# Side-chain swaps in a nanobody against a DUF3791 protein

The target is a DUF3791 domain-containing protein from Lachnospiraceae.

Target sequence: MSYQRRLINYTIACVNEFAEAFNLNVKEAYRYLRDFKGIEFLKDFYEEEYLLSFDNVVEDLQALCRRNGGTI

Starting nanobody: QVQLQESGGGLVQAGGSLRLSCKASGIISDIALMTWYRQAPGKERELVALIKEGGVSNTVDSVKGRFTISRDNVQNTVYLEMNNLKPEDTAVYYCNAKGFDRLLRYWGQGTQVTVSS

In silico complex, binder last:
């Protein structure tokens, strides 16, 4: 599986986990993460975040998005 | 605004041990992840281990059971304890810090680890 496909699949999984954690639908979660640098973070930090549990990744996404203007 | 200084590299025989240190200074409150990378001659730089501010850590499969990452919050230092070293562990080891503001990465200058057979 190509790097790009692995990154896309991982991003989808992280968006779904974020949505579940904060009671959002998937579209709401994606838009929030996109708007507050969460998707960019997953792309740039893929190798590192992949070694962490989804719970830890969701914590990182929340913290990152809050530092960039997010309210969730 | 973060500065990283690695130390503890050197020459060791196969089966031996080394402990690398990475001291962070400057504005370190933004750092979310501290990471060790290594680069062997003619190869791409590769991830070795990571540790979060809160202490959650992991290592890549190729060093699992042999390398342990830890941190000392009093000294603002991250350690890589390397045991049962093998010649394929020979590389320059780099400390890296990632902050959440502007997704910045900070790199140290690297420390050489050489494992002889």
């Amino acid at each position: 599986m190509s790097y790009q496909r692995r990154l896309i699949n991982y991003t989808i999984a992280c968006v779904n986990e974020f949505a579940e954690a904060f009671n959002l639908n998937v579209k709401e979660a994606y838009r929030y993460l996109r708007d507050f640098k969460g998707i960019e973070f997953l792309k740039d930090f893929y190798e590192e975040e992949y070694l962490l549990s989804f719970d830890n990744v969701v914590e990182d996404l929340q913290a990152l998005c809050r530092r960039n203007g997010g309210t969730i | 605004q973060v500065q990283l200084q690695e130390s503890g590299g050197g020459l060791v025989q196969a089966g031996g041990s080394l402990r690398l240190s990475c001291k962070a200074s400057g504005i370190i409150s933004d750092i979310a992840l501290m990471t060790w990378y290594r680069q062997a001659p003619g190869k791409e730089r590769e991830l070795v281990a990571l540790i979060k501010e809160g202490g959650v850590s992991n290592t890549v499969d190729s060093v699992k059971g042999r390398f342990t990452i830890s941190r000392d919050n009093v000294q603002n230092t991250v350690y890589l304890e390397m045991n049962n070293l093998k010649p394929e562990d020979t590389a320059v080891y780099y400390c890296n810090a990632k902050g959440f503001d502007r997704l910045l990465r900070y790199w140290g200058q690297g420390t050489q680890v050489t494992v002889s057979s």

All structures and binding outcomes here are computed predictions, untested by experiment.

## D101A

Binder D101, in CDR3, forms a salt bridge with target R67. What happens when it is trimmed to alanine?

Result: Predicted binding is improved, and this mutant becomes the baseline, the design that further swaps build on. A101 only grazes target R67 and N68, and binder F100 loses contact with R67. The contacts do not explain the gain, though the salt bridge may not repay the cost of stripping water from the aspartate.

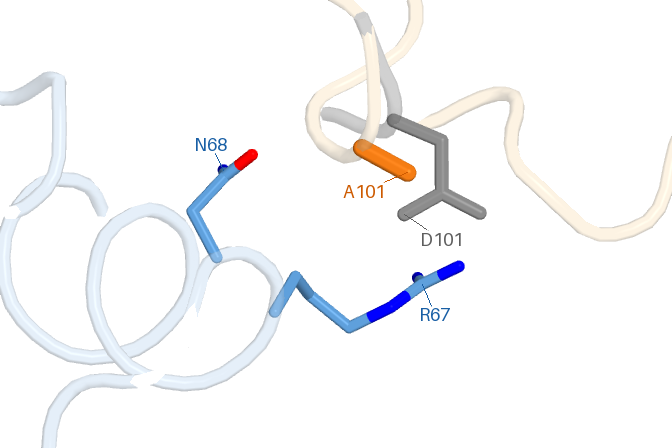
D101A beside target R67 and N68, with the old side chain gray, the new one orange and target residues blue. Only one of the repeated predictions is pictured each time, with dashes for its possible hydrogen bonds; a bond that most other predictions lack is treated as absent in the text.

## F100W

In CDR3, binder F100 lies against target F41, F45, D60, A63 and L64, and has a backbone hydrogen bond to N68. How does tryptophan compare?

Result: Predicted binding is essentially unchanged, so F100 stays. W100 gains target R67 but gives up F45 and the bond to N68, apparently an even trade.

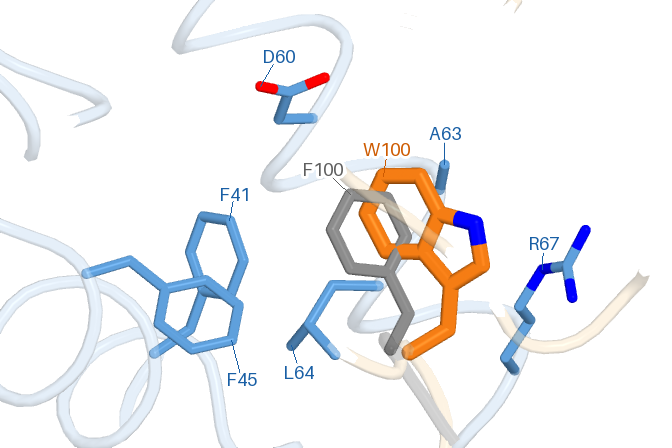
F100W among target F41, F45, D60, A63, L64 and R67.

## L50N and F100L

Binder L50, in CDR2, touches target E48, L51 and L52, while binder F100 covers the patch around target F41 and L64. What follows from making the first polar and the second smaller?

Result: The mutant is far less likely to bind, by the model, and is dropped. It cannot be placed reliably on the target. Both swaps remove nonpolar surface, so either could be responsible.

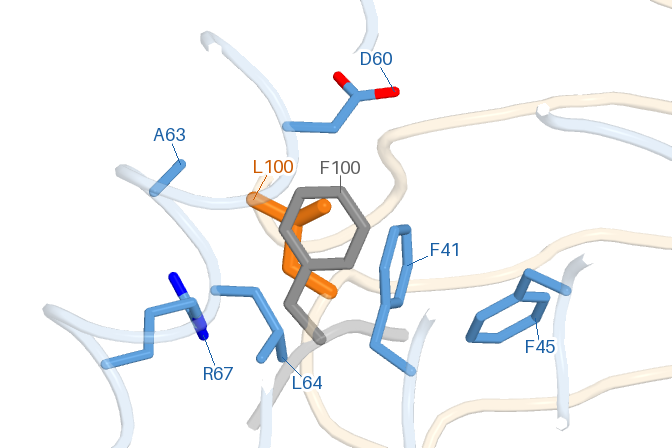
F100L with target F41, F45, D60, A63, L64 and R67.

## L103F

Binder L103, in CDR3, rests against target K37, E40, F41 and L64. How does an aromatic ring fare here?

Result: The modelled interface deteriorates, and leucine stays. F103 keeps those neighbours and adds target F45, but binder framework residue L47 loses target E48. The bulkier ring may shift how the nanobody sits.

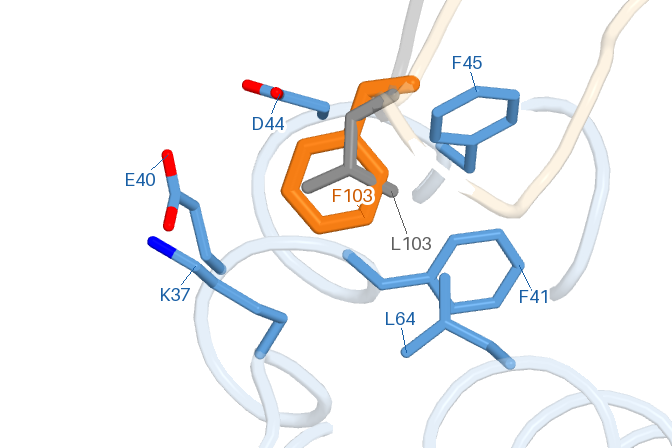
L103F with target K37, E40, F41, D44, F45 and L64.

## D30Q and L50Y

Binder D30, in CDR1, makes a salt bridge with target R67, and binder L50 meets target E48, L51 and L52. What do a neutral amide and a large ring do in their places?

Result: Predicted binding is greatly reduced, and the baseline stands. No dependable binding position emerges. Tyrosine may crowd the target leucines, although the pairing leaves the cause open.

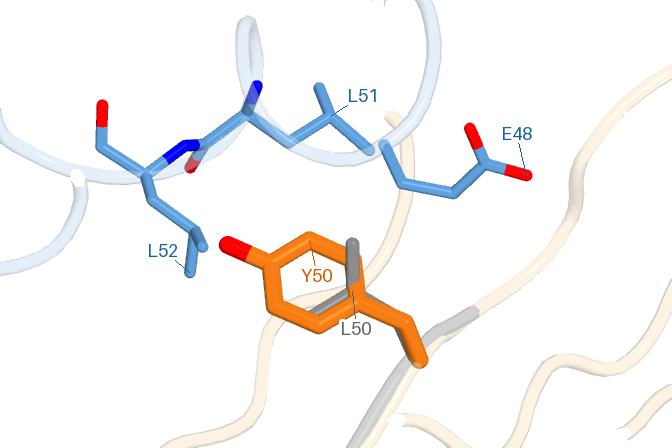
L50Y, laid onto the earlier design's pose, with target E48, L51 and L52.

## D30S and A101L

Binder D30 pairs with target R67, while binder A101 skims target R67 and N68. What is the effect of serine and leucine here?

Result: This mutant is inferior by the score and is set aside. S30 has no lasting target contact and L101 only brushes N68, though binder F100 regains target R67. The pair seems to surrender a salt bridge for little new packing.

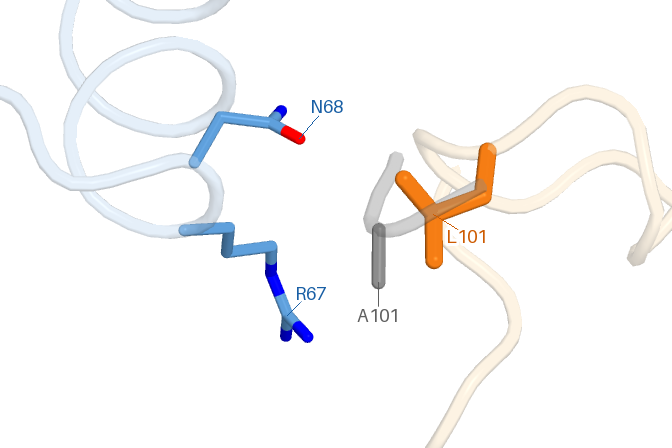
A101L near target R67 and N68.

## L33M and N58A

Binder L33, in CDR1, touches target E48, and binder N58, in CDR2, hydrogen-bonds to the backbone of target L51. How do methionine and alanine compare?

Result: The pair is expected to enhance affinity, and both swaps join the baseline. M33 still meets E48, and A58 rests against L51 without the hydrogen bond. Binder R105 gains target F45, while binder K52 loses target L52. Flexible methionine or compact alanine may ease the fit, but neither can be credited alone.

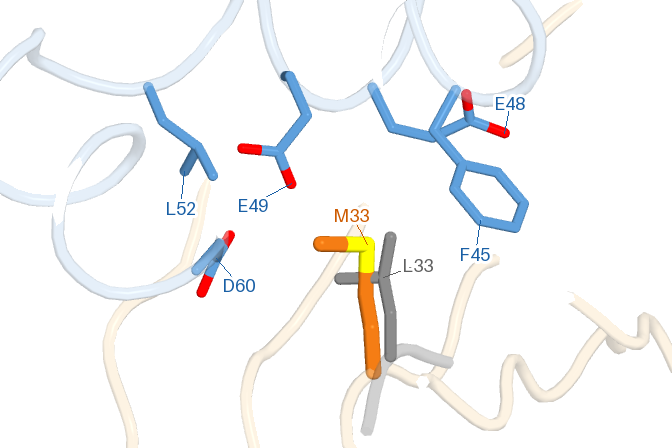
L33M with target F45, E48, E49, L52 and D60.

## L103R

Binder L103 now contacts target E40, F41 and L64. What does a positive charge do beside this mix of acidic and nonpolar residues?

Result: Predicted binding is reduced, so L103 remains. R103 finds no steady partner, not even E40, and binder F100 loses target F41 and D60. Arginine probably prefers water to this largely nonpolar spot.

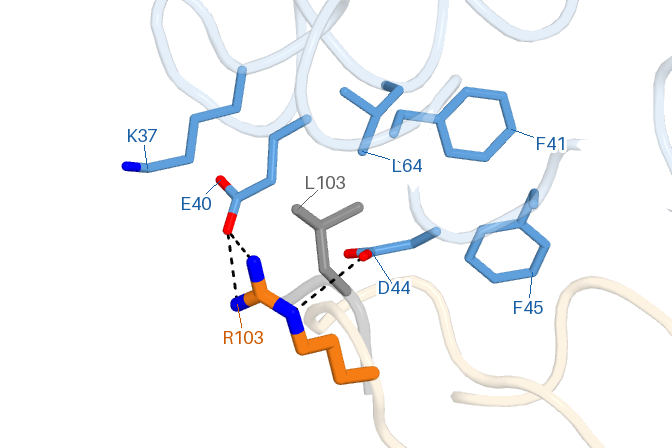
L103R with target K37, E40, F41, D44, F45 and L64.

## A58T

Binder A58 sits against target L51. How does the branched, more polar threonine fare?

Result: The two designs are about level by the score, and alanine is kept. T58 also meets L51, while binder K52 regains target L52 and binder R105 loses target F45. The position appears tolerant.

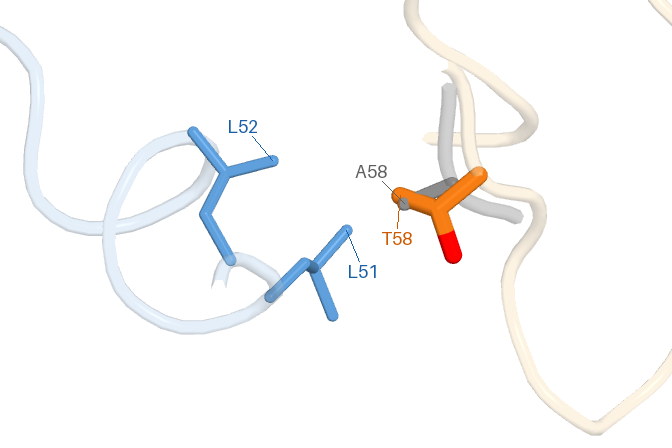
A58T beside target L51 and L52.

## K52Y and R105L

Binder K52, in CDR2, forms a salt bridge with target D60. Binder R105, in CDR3, forms another with target E48, touches F45 and hydrogen-bonds to the D44 backbone. What happens with uncharged replacements?

Result: The modelled interface deteriorates sharply, and neither swap is kept. The nanobody has no convincing placement. Removing two positive charges that face an acidic surface is a plausible cause, as is the bulk of tyrosine.

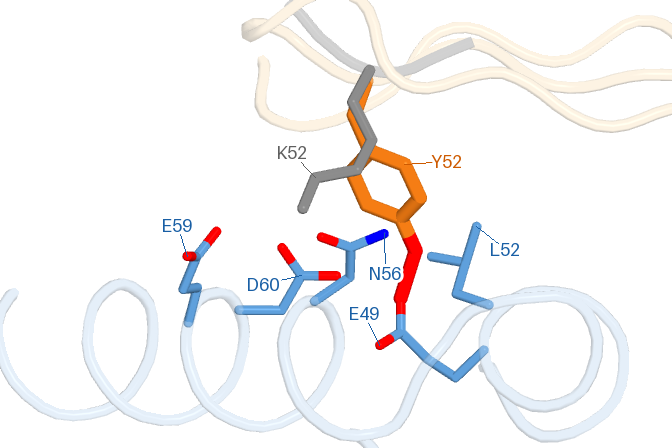
K52Y with target E49, L52, N56, E59 and D60.

## D30Y and R105K

In this baseline, binder D30 only grazes target R67, while binder R105 engages target D44, F45 and E48. How do tyrosine and lysine compare?

Result: Predicted binding is about the same, and the baseline holds. Y30 lies against R67. K105 keeps the D44 backbone bond and the F45 contact but lacks the salt bridge to E48. The two effects may be small, or may cancel.

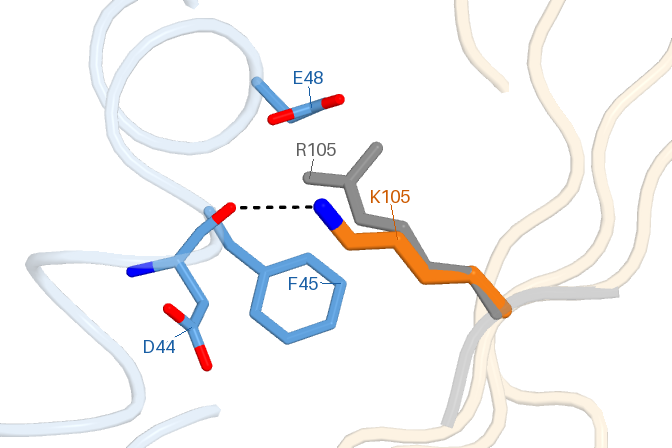
R105K with target D44, F45 and E48.

## L50H and L103Y

Binder L50 touches target E48 and L51, and binder L103 touches target E40, F41 and L64. What if both leucines become rings with polar groups?

Result: The mutant is far inferior by the score and is discarded. The model cannot settle on how it docks. Both sites may prefer leucine's shape and nonpolar character, in line with the earlier mutants, although L50 has only been swapped alongside another residue.

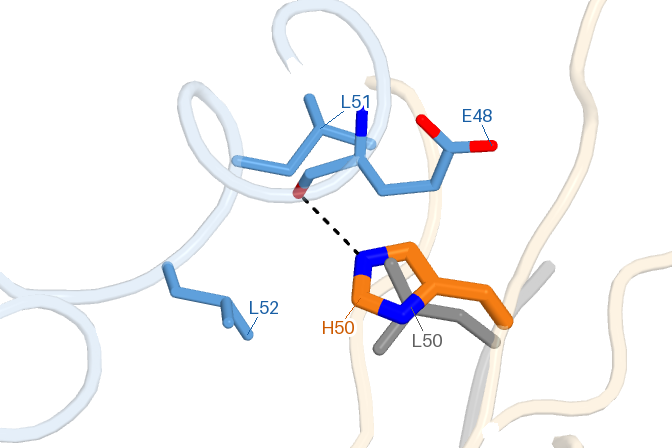
L50H with target E48, L51 and L52.

## K52N and V56F

Within CDR2, binder K52 pairs with target D60, and binder V56 lightly brushes target L52 and N56. What do asparagine and phenylalanine do here?

Result: These swaps are expected to reduce affinity and are not kept. N52 hydrogen-bonds to D60, and F56 reaches target N56 and E59. Binder S29 and L50 gain contacts with target R67 and L52 respectively, but binder F100 loses target F41 and D60. The additions probably fail to offset the lost salt bridge and F100 packing.

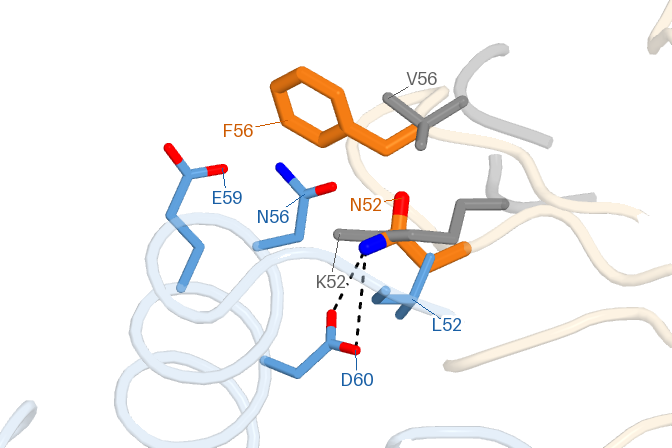
K52N and V56F with target L52, N56, E59 and D60.

## L103T

Binder L103 lies against target E40, F41 and L64. How does a smaller, polar side chain compare?

Result: By the model, the mutant is less likely to bind, so leucine stays. T103 makes no consistent target contact. Binder R102 picks up target D44, but binder F100 loses target D60. Threonine is probably too short and polar to fill leucine's place.

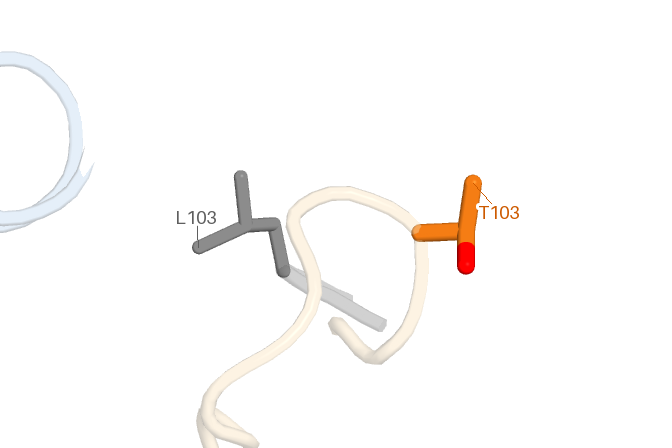
L103T, with the old binder laid onto the new pose and no target residue close enough to draw.

## E53S and G99I

Neither binder E53, in CDR2, nor binder G99, in CDR3, has a steady contact with the target. What comes of swapping them for serine and isoleucine?

Result: The modelled interface improves greatly, and this mutant becomes the baseline. Neither new residue holds a target contact. Elsewhere, binder K52 regains target L52, binder A101 gains a backbone hydrogen bond to target N68, and binder F100 loses target L64.

These shifts do not readily explain so large a gain. Removing E53 may ease repulsion from the acidic target, and replacing glycine may stiffen CDR3, but the two contributions cannot be separated.

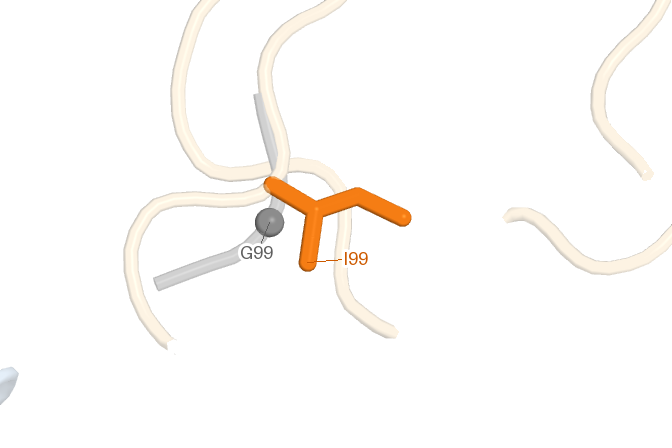
G99I, with no target residue near enough to be shown.

## A58Q and R105V

Binder A58 touches target L51, and binder R105 engages target D44, F45 and E48. What happens with a longer polar residue at the first site and a short nonpolar one at the second?

Result: Predicted binding is roughly unchanged, and the baseline is retained. Q58 still meets L51, while V105 keeps only F45. The polar bonds of R105 therefore look dispensable here, which hints that K52Y mattered more in the K52Y and R105L mutant.

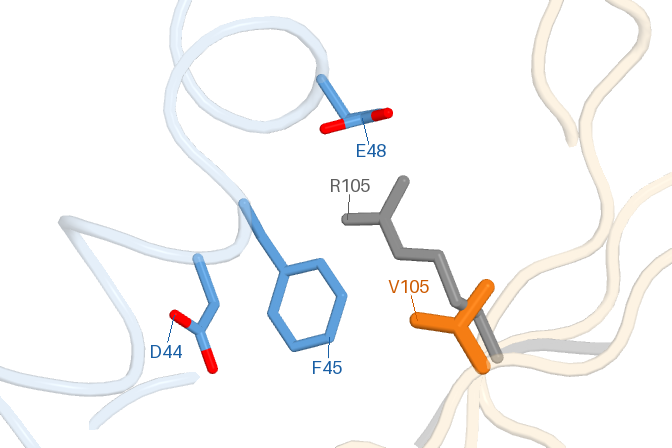
R105V with target D44, F45 and E48.

## M33D and K98N

Binder M33 touches target E48. Binder K98, in CDR3, forms a salt bridge with that same glutamate and lies against target F45. How do aspartate and asparagine fare?

Result: Predicted binding falls steeply, and both swaps are rejected. D33 sits near the like charges of target E49 and D60, and N98 keeps F45 but loses E48. Binder L50 regains target L52. Added repulsion and the lost salt bridge probably both contribute.

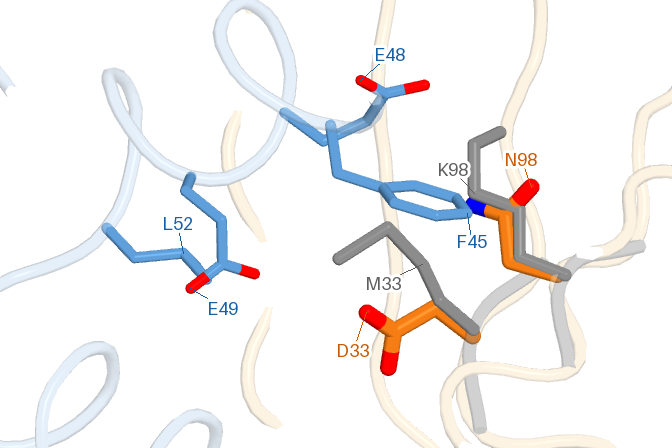
K98N and M33D with target F45, E48, E49 and L52.

## The final design: L33M, E53S, N58A, G99I and D101A

The best design overall is the baseline reached with E53S and G99I. It is far superior to the starting nanobody by the score, and its interface is predicted with confidence.

Final sequence: QVQLQESGGGLVQAGGSLRLSCKASGIISDIAMMTWYRQAPGKERELVALIKSGGVSATVDSVKGRFTISRDNVQNTVYLEMNNLKPEDTAVYYCNAKIFARLLRYWGQGTQVTVSS

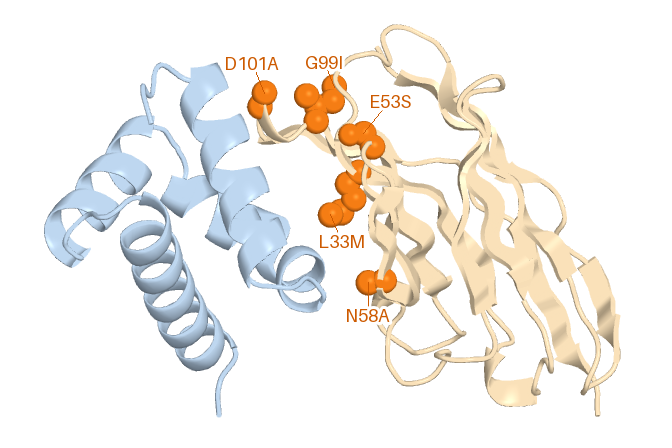
The final complex, with the target pale blue, the binder pale orange and side chains that differ from the start as orange spheres.

## What this target wants from a binder

The predictions favor nonpolar side chains against the hydrophobic patches on the target's helices. Binder F100 covers target F41 and F45, and tryptophan does about as well. Binder L103, beside target E40 and F41, is preferred to phenylalanine, arginine or threonine. Binder L47 and L50 cover target L51, and every mutant replacing L50 scores far worse, though each carries a second swap.

They also favor positive charge facing the target's acids: binder K52 at target D60, and binder K98 at target E48, which also meets binder M33 and takes a hydrogen bond from binder Y37. The evidence for both lysines comes from paired swaps. Binder positions 58 and 105 are more forgiving, alanine is preferred to aspartate at 101, and S53 with I99 helps without steady target contact.

By the model, the things to avoid are replacing binder L50 or L103, removing those two lysines, and putting negative charge near target E49 and D60.